Client: The target is a DNA binding protein from Godonkavirus, possibly just one domain of it.

Target sequence: MSDEVEMGTTLPDGTVVKFGTFNDDTGEMNVDVEAFKAACEERDRQVDEFMESPMYKDLIASIEAHKEGGK

Starting nanobody, numbered sequentially along the chain: QVQLQESGGGLVQAGGSLRLSCAASGRTLSINIMGWFRQAPGKEREFVAAINLRDGSTKYVDSVKGRFTISRDNSKNTVYLEMNSLKPEDTAVYYCGASLYMLGISRNPRMYDYWGQGTQVTVSS

This is the structural model for those sequences.
């Protein structure tokens, strides 16, 4: 328990979704595969929705001006 | 996809200081943890320090506690490793790593999904 690390992802809306554990001492990984898949699908859905938003488009225009020399 | 770029390495005398930077770009919204590992020739990559970008908590390997400080900028796209009281045994290539799937800090390099190309730190006696 003391070296067990929680696995999960943070969605674009800030929600934390937990789907597993990793033990730093033993290297044992326990993943709820269905929870993991669902979390990734929701993350992708929220990313797609966010990328269509006016806020994202304004942000990208600002970032592109900054990194134009790199691509 | 995430790209990491380290900077700030160099040659320094024992007792000196360096500040490493790691800038993240690309799809950075999903990065939970960023950290530093180091690798000396003939050795495995070892954990140095990491920071949880969600809550600001940190973890350090015992040999650097009190000497190294990991921090982040307000945007959470850049992390820093302030290295003080450097010793010859700190000589290594320092790598920045990022994790998308940990909610707490792991010391195990296999739990980090993206890596930079590394920056050399050399501490002369």
């Amino acid at each position: 328990m003391s070296d067990e690390v929680e696995m999960g992802t943070t969605l674009p809306d800030g929600t934390v979704v937990k789907f597993g554990t990793f033990n730093d001492d033993t290297g044992e990984m326990n993943v709820d595969v269905e929870a993991f898949k669902a979390a990734c699908e929701e993350r992708d859905r929220q990313v797609d929705e966010f990328m269509e938003s006016p806020m994202y488009k304004d942000l990208i225009a600002s970032i592109e001006a900054h990194k134009e020399g790199g691509k | 996809q995430v790209q990491l770029q380290e900077s700030g390495g160099g040659l320094v005398q024992a007792g000196g200081s360096l500040r490493l930077s790691c800038a993240a770009s690309g799809r950075t919204l999903s990065i939970n943890i960023m950290g530093w590992f180091r690798q000396a020739p003939g050795k495995e990559r070892e954990f140095v320090a990491a920071i949880n970008l969600r809550d600001g908590s940190t973890k350090y390997v015992d040999s650097v506690k009190g000497r190294f400080t990991i921090s982040r900028d307000n945007s959470k796209n850049t992390v820093y490793l302030e290295m003080n009281s450097l010793k010859p045994e700190d000589t290594a290539v320092y790598y920045c790593g990022a994790s998308l799937y940990m909610l707490g800090i792991s010391r195990n390099p296999r739990m980090y999904d993206y890596w930079g190309q590394g920056t050399q730190v050399t501490v002369s006696s």

Consultant: All structures and binding outcomes here are computer predictions, not measurements.

Client: What happens with S106N and M111L in CDR3?

Consultant: This design is predicted to bind much more weakly. Originally, Ser106 hydrogen-bonds to the target's Asp24, and Met111 lies against its Met7, Phe22 and Met29. The variant has no reliable modelled placement, so I can't tell which change is responsible. The starting design remains the incumbent.

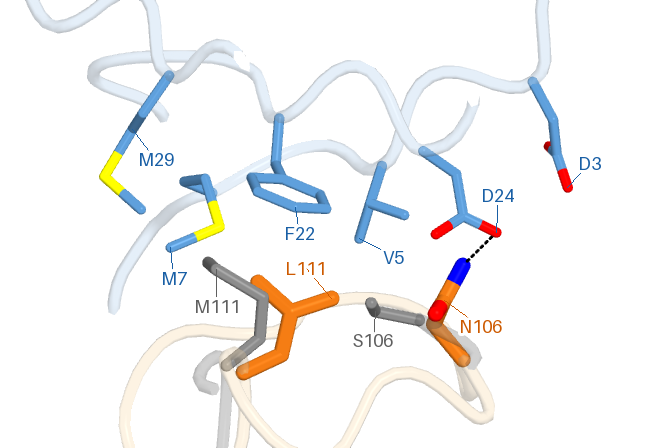
S106N and M111L near the target's Asp24, Met7, Phe22 and Met29, with old side chains gray, new ones orange and target residues blue. Only one of the repeated predictions is pictured each time, with dashes for its possible hydrogen bonds; only those that persist from model to model count as bonds in the text.

Client: And R54N in CDR2 with N108D in CDR3?

Consultant: Predicted binding is about the same, so neither is kept. Arg54 only grazes the target's Thr10 and Val16, and Asn54 just brushes Thr10. Asp108, similar in shape to asparagine, preserves the contact with the target's Phe22.

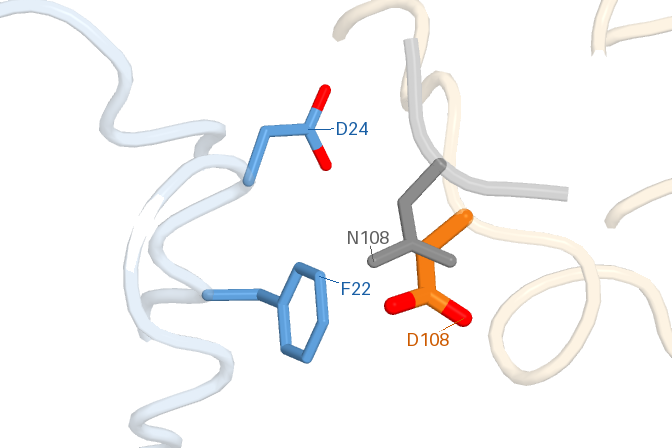
N108D beside the target's Phe22 and Asp24.

Client: How about L100A and M111I, both in CDR3?

Consultant: The design is predicted to bind about as well as the incumbent, which stays. Leu100 hardly reaches the target, whereas Ala100's backbone hydrogen-bonds to its Thr9. The shorter, branched Ile111 keeps the target's Phe22 but loses Met7 and Met29. The binder's Met102 picks up Met7 and Phe22, so gains may offset losses.

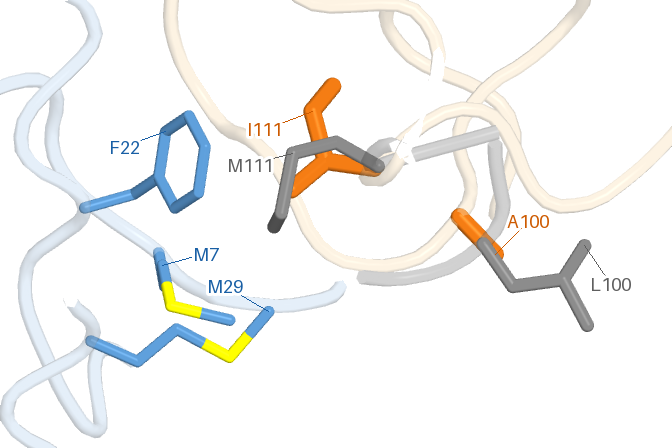
L100A and M111I, with the target's Met7, Phe22 and Met29.

Client: What do Y101F and L103I do in that loop?

Consultant: The pair is predicted to bind more weakly and is dropped. Both positions keep their backbone hydrogen bonds to a target strand, at Gly8 and Glu6 respectively. Without tyrosine's hydroxyl, though, Phe101 loses the hydrogen bond to the target's Arg43, and it trades Cys40 for Phe50, Ser53 and Met55. Ile103 loses the target's Met7. Either change could be the cost.

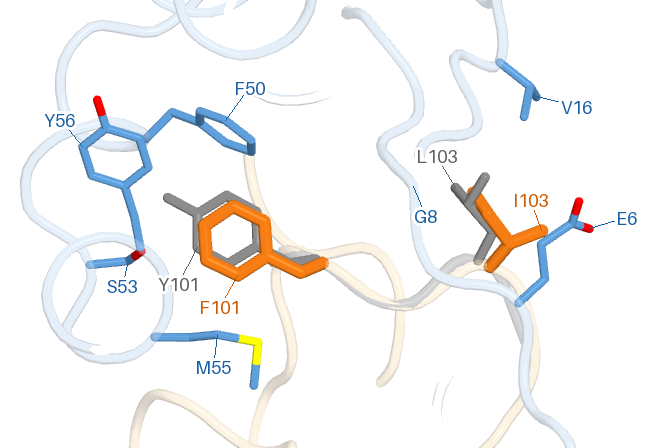
Y101F and L103I near the target's Glu6, Gly8, Val16, Phe50 and Met55, with the old binder overlaid on the new pose.

Client: What about L100T with N108Q?

Consultant: This one is predicted to bind more tightly and becomes the incumbent. Thr100 makes a backbone hydrogen bond to the target's Thr9, as alanine did. Gln108 still touches the target's Phe22 and, being longer than asparagine, also hydrogen-bonds to the backbone of Asp24. That added reach plausibly helps, though its effect isn't isolated.

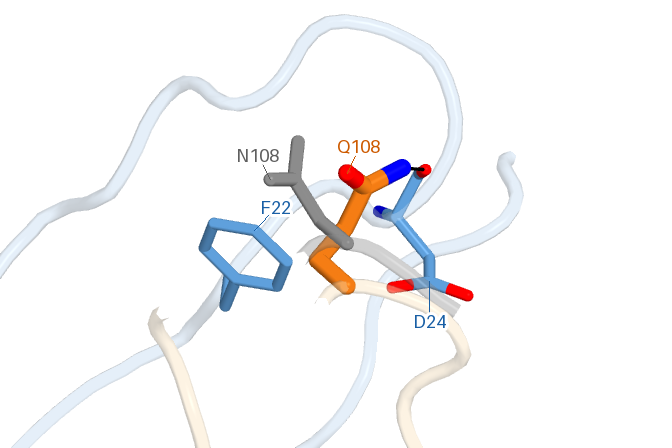
N108Q with the target's Phe22 and Asp24.

Client: Next, R54D and K59T in CDR2?

Consultant: No real difference in binding is predicted, and the incumbent stands. Asp54 gains a hydrogen bond to the target's Thr10, but the binder's Asn32 loses its own to that residue, and Thr100 loses its bond to Thr9. Lys59 only skims the target's Asp24, and Thr59 makes no lasting contact. It looks like an even exchange.

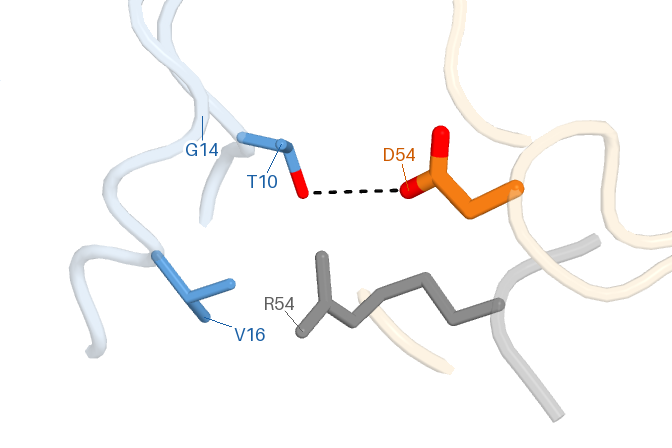
R54D near the target's Thr10, Gly14 and Val16.

Client: And L103A together with R107Y in CDR3?

Consultant: They are predicted to make the nanobody bind more weakly, so both are discarded. Ala103 keeps its hold on the target's Glu6 but is too small to reach Met7, Gly8 and Val16 as leucine does. Tyr107 stays against the target's Asp24 but, being uncharged, gives up arginine's salt bridges to Asp3, Asp24 and Asp25. Both losses probably matter.

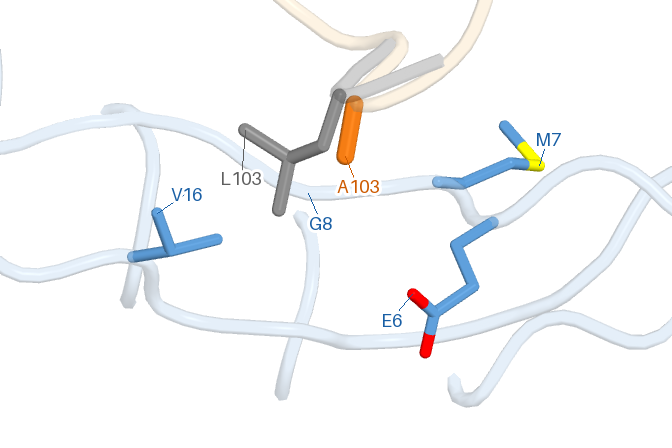
L103A near the target's Glu6, Met7, Gly8 and Val16, with the old binder overlaid on the new pose.

Client: How does Y101F fare with S106Y?

Consultant: The design is predicted to bind far more weakly and is set aside. In the incumbent, Tyr101 pairs backbones with the target's Gly8, and Ser106 hydrogen-bonds to its Asp24. The new pose is too uncertain to read contacts from. A bulky ring may not fit in serine's place, but that is an inference.

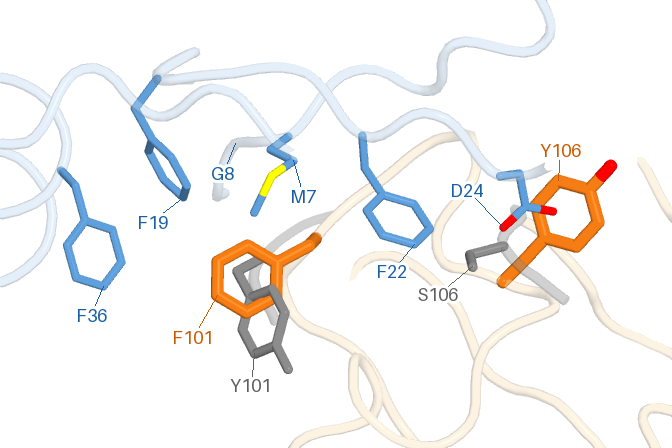
Y101F and S106Y near the target's Gly8, Phe19, Phe22 and Asp24, with the variant overlaid on the earlier pose.

Client: What of S30Q in CDR1 with R54M?

Consultant: Binding is predicted to be essentially unchanged, so the incumbent holds. Gln30 trades serine's hydrogen bond to the target's Thr10 backbone for one to Asp44 and a contact with Arg43. Met54 settles against Thr10, while the binder's Asn32 loses its bond there. Position 54 seems tolerant of quite different chemistry.

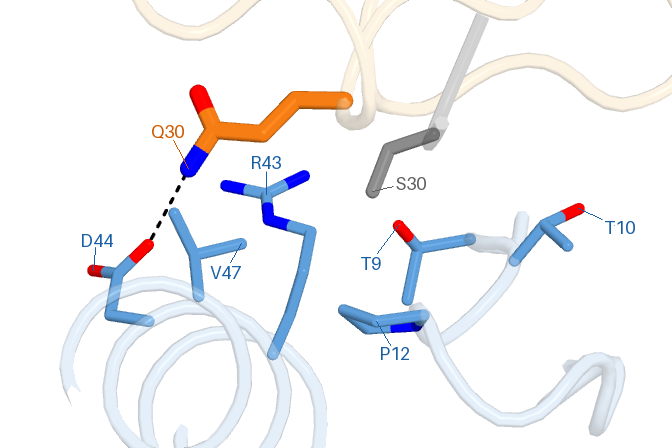
S30Q among the target's Thr10, Pro12, Arg43 and Asp44.

Client: And Y101W with L103F?

Consultant: Together they are predicted to bind more weakly, and neither carries forward. Trp101 adds contact with the target's Phe19 and Phe36. Phe103 reaches its Thr9 and Lys18 but loses Met7, and the binder's Met102 slips off Met7 and Phe22. Paired large rings may unsettle this stretch, though neither can be blamed individually.

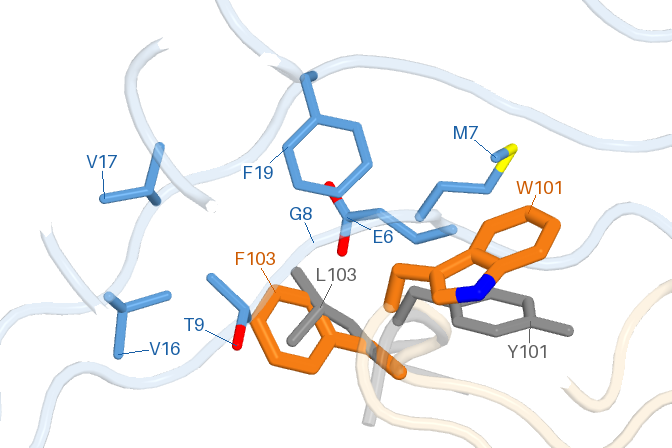
Y101W and L103F with the target's Glu6, Met7, Gly8, Val16 and Phe19.

Client: What about R27G in CDR1 with Y101F?

Consultant: That design is predicted to bind more tightly, making it the incumbent. Gly27 gives up arginine's contact with the target's Val47, which hardly explains a gain. Phe101 keeps the backbone bond to the target's Gly8 and now touches Met7, while the binder's Gly104 adds a backbone bond to Glu6. The extended strand pairing may help. Phe101 is evidently tolerated, which points suspicion at its earlier partners, Ile103 and Tyr106.

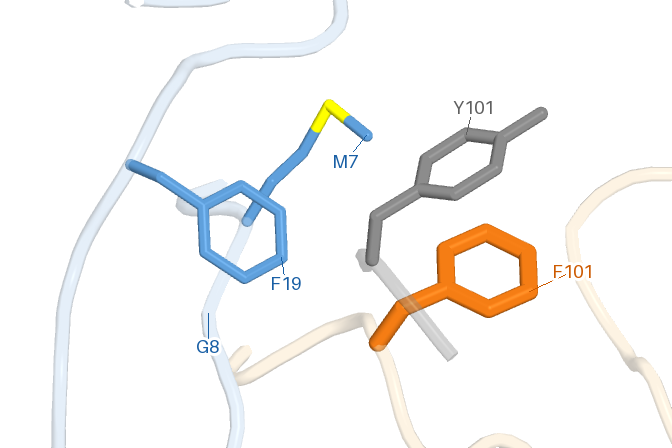
Y101F beside the target's Met7, Gly8 and Phe19.

Client: Then S30R and N32D in CDR1, plus F101W?

Consultant: The trio is predicted to bind more tightly, and all are kept. Ser30 makes only faint contact, whereas Arg30 lies along the target's Thr10 and Pro12 and hydrogen-bonds to the Pro12 backbone. Asp32 preserves asparagine's bond to Thr10.

Trp101 leaves the target's Met7 but spreads across Thr9, Phe19, Phe36, Cys40, Arg43, Met55, Tyr56 and Leu59. A broad ring suits this largely hydrophobic surface between strands and helices, though the credit can't be divided. Unlike in the earlier tryptophan design, Leu103 is intact.

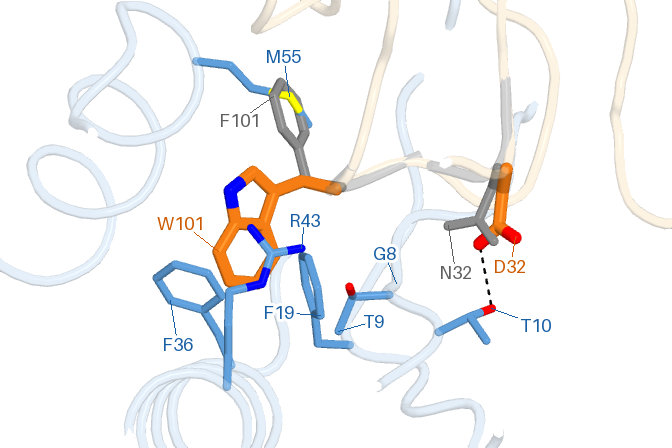
F101W and N32D near the target's Thr10, Phe19, Phe36 and Arg43, with the old binder overlaid on the new pose.

Client: How do S99T, T100Y and L103I do in CDR3?

Consultant: This combination is predicted to bind much more weakly, so the incumbent stays. Position 99 only brushes the target's Met55 either way. Tyr100 keeps the bond to the target's Thr9 and touches Met51, but loses threonine's hydrogen bonds to Arg43. Ile103 again misses the target's Met7, perhaps because it branches closer to the backbone than leucine does.

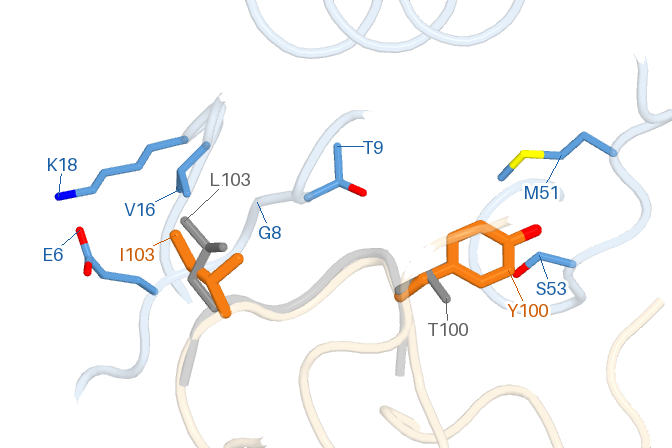
T100Y and L103I with the target's Glu6, Thr9, Val16 and Met51.

Client: And L29I in CDR1 with S99A?

Consultant: The resulting nanobody is predicted to bind more tightly and takes over as incumbent. Ile29 keeps leucine's contact with the target's Arg43 but leaves Val47, and Ala99 loses serine's faint touch on Met55. The binder's Trp101 gains the target's Ala39 and loses Tyr56. These contacts don't clearly account for the gain.

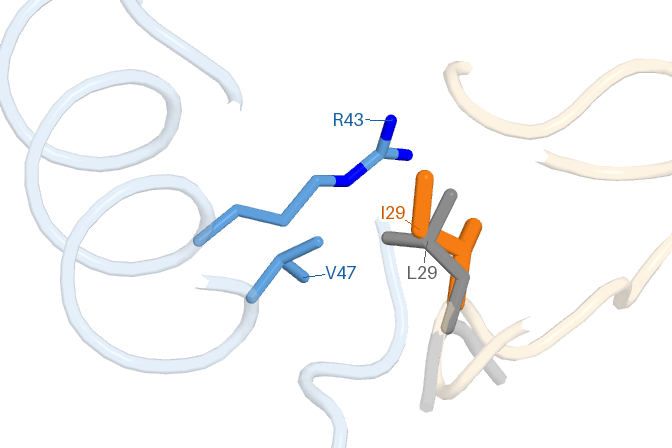
L29I near the target's Arg43 and Val47.

Client: What happens with T100D and W101D?

Consultant: The design is predicted to bind far more weakly and isn't kept. Asp100 loses threonine's bonds to the target's Thr9 and Arg43. Asp101 retains the backbone bond to Gly8, but of tryptophan's broad footprint only Phe19 remains. CDR1 loses contacts too. Small, charged side chains probably suit this greasy surface poorly, even with the target's positive Arg43 nearby.

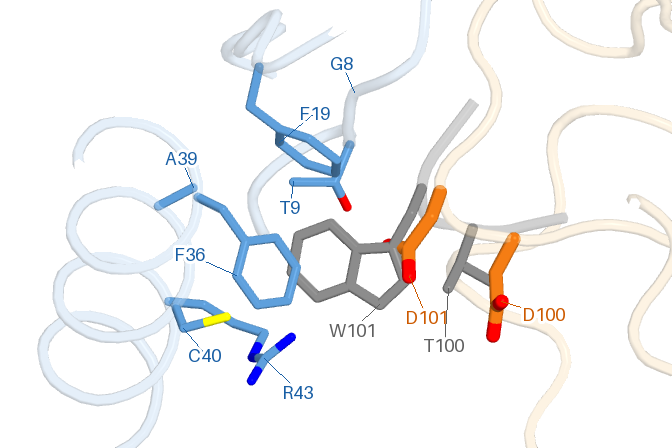
T100D and W101D with the target's Thr9, Phe19, Phe36, Cys40 and Arg43.

Client: What about T28Y in CDR1 and I105S in CDR3?

Consultant: With these, the nanobody is predicted to bind much more weakly, leaving the incumbent in place. Thr28 only skims the target's Pro12, Gln46 and Val47, and Ile105 its Val5 and Asp24. No dependable pose emerges for the variant, so contacts offer little explanation. The original residues may support the loops' shapes.

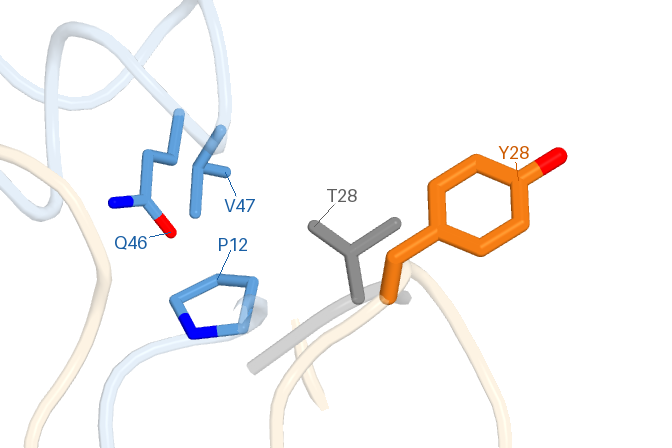
T28Y near the target's Pro12, Gln46 and Val47, with the variant overlaid on the earlier pose.

Client: And I29V with S106G?

Consultant: This pair is predicted to bind far more weakly, so it is dropped. Val29 shifts from the target's Arg43 to Val47 and Glu49. Gly106 loses serine's hydrogen bond to the target's Asp24 and its contact with Phe22, and may loosen the loop. The binder's Trp101 also leaves Ala39 and Cys40. Asparagine, tyrosine and glycine at 106 all accompany large predicted drops, suggesting that serine's small hydroxyl side chain matters, although each comes with another change.

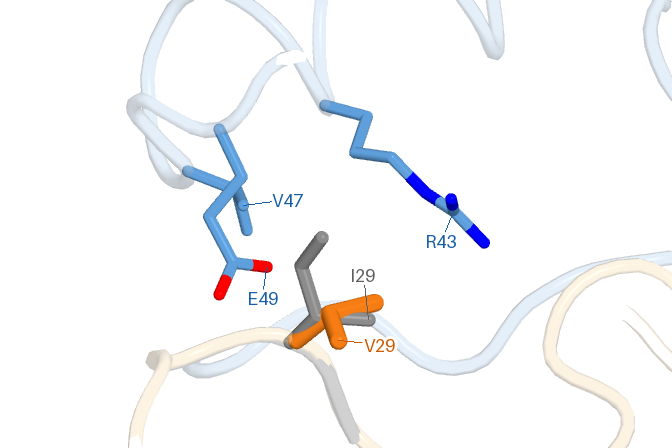
I29V near the target's Arg43, Val47 and Glu49.

Client: Which design is best overall?

Consultant: The incumbent carrying R27G, L29I, S30R, N32D, S99A, L100T, Y101W and N108Q. It is predicted to bind much more tightly than the start, with a confidently modelled interface.

Final sequence: QVQLQESGGGLVQAGGSLRLSCAASGGTIRIDIMGWFRQAPGKEREFVAAINLRDGSTKYVDSVKGRFTISRDNSKNTVYLEMNSLKPEDTAVYYCGAATWMLGISRQPRMYDYWGQGTQVTVSS

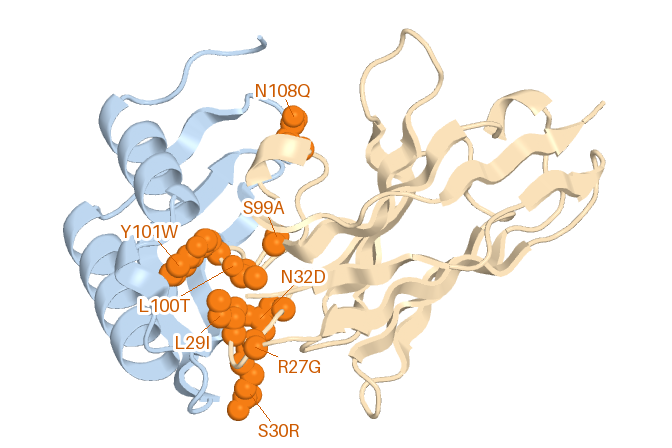
The whole final complex, with the target pale blue, the binder pale orange and side chains that differ from the start as orange spheres.

Client: So what does this target want from a binder?

Consultant: The predictions favor a CDR3 whose backbone, from 101 to 104, pairs with the target's strand at Glu6 and Gly8. Along it, they favor small, polar Thr100 for the target's Arg43, a large aromatic such as Trp101 against Phe19, Phe36 and Cys40, and Leu103 reaching Met7 and Val16. The binder's Met102 and Met111 add hydrophobic contact around the target's Met7.

At the target's acidic loops, they favor positive Arg107 for Asp3, Asp24 and Asp25, with Ser106 and Gln108 hydrogen-bonding to Asp24. In CDR1, Ile29 meets the target's Arg43, while Arg30 and Asp32 hold its Thr10 and Pro12. The binder's position 54 appears permissive.

The predictions argue against replacing Ser106 or Leu103, removing the charge at 107, putting tyrosine at 100 or aspartates at 100 and 101, and combining T28Y with I105S. Since every design changes several residues at once, these preferences remain inferences.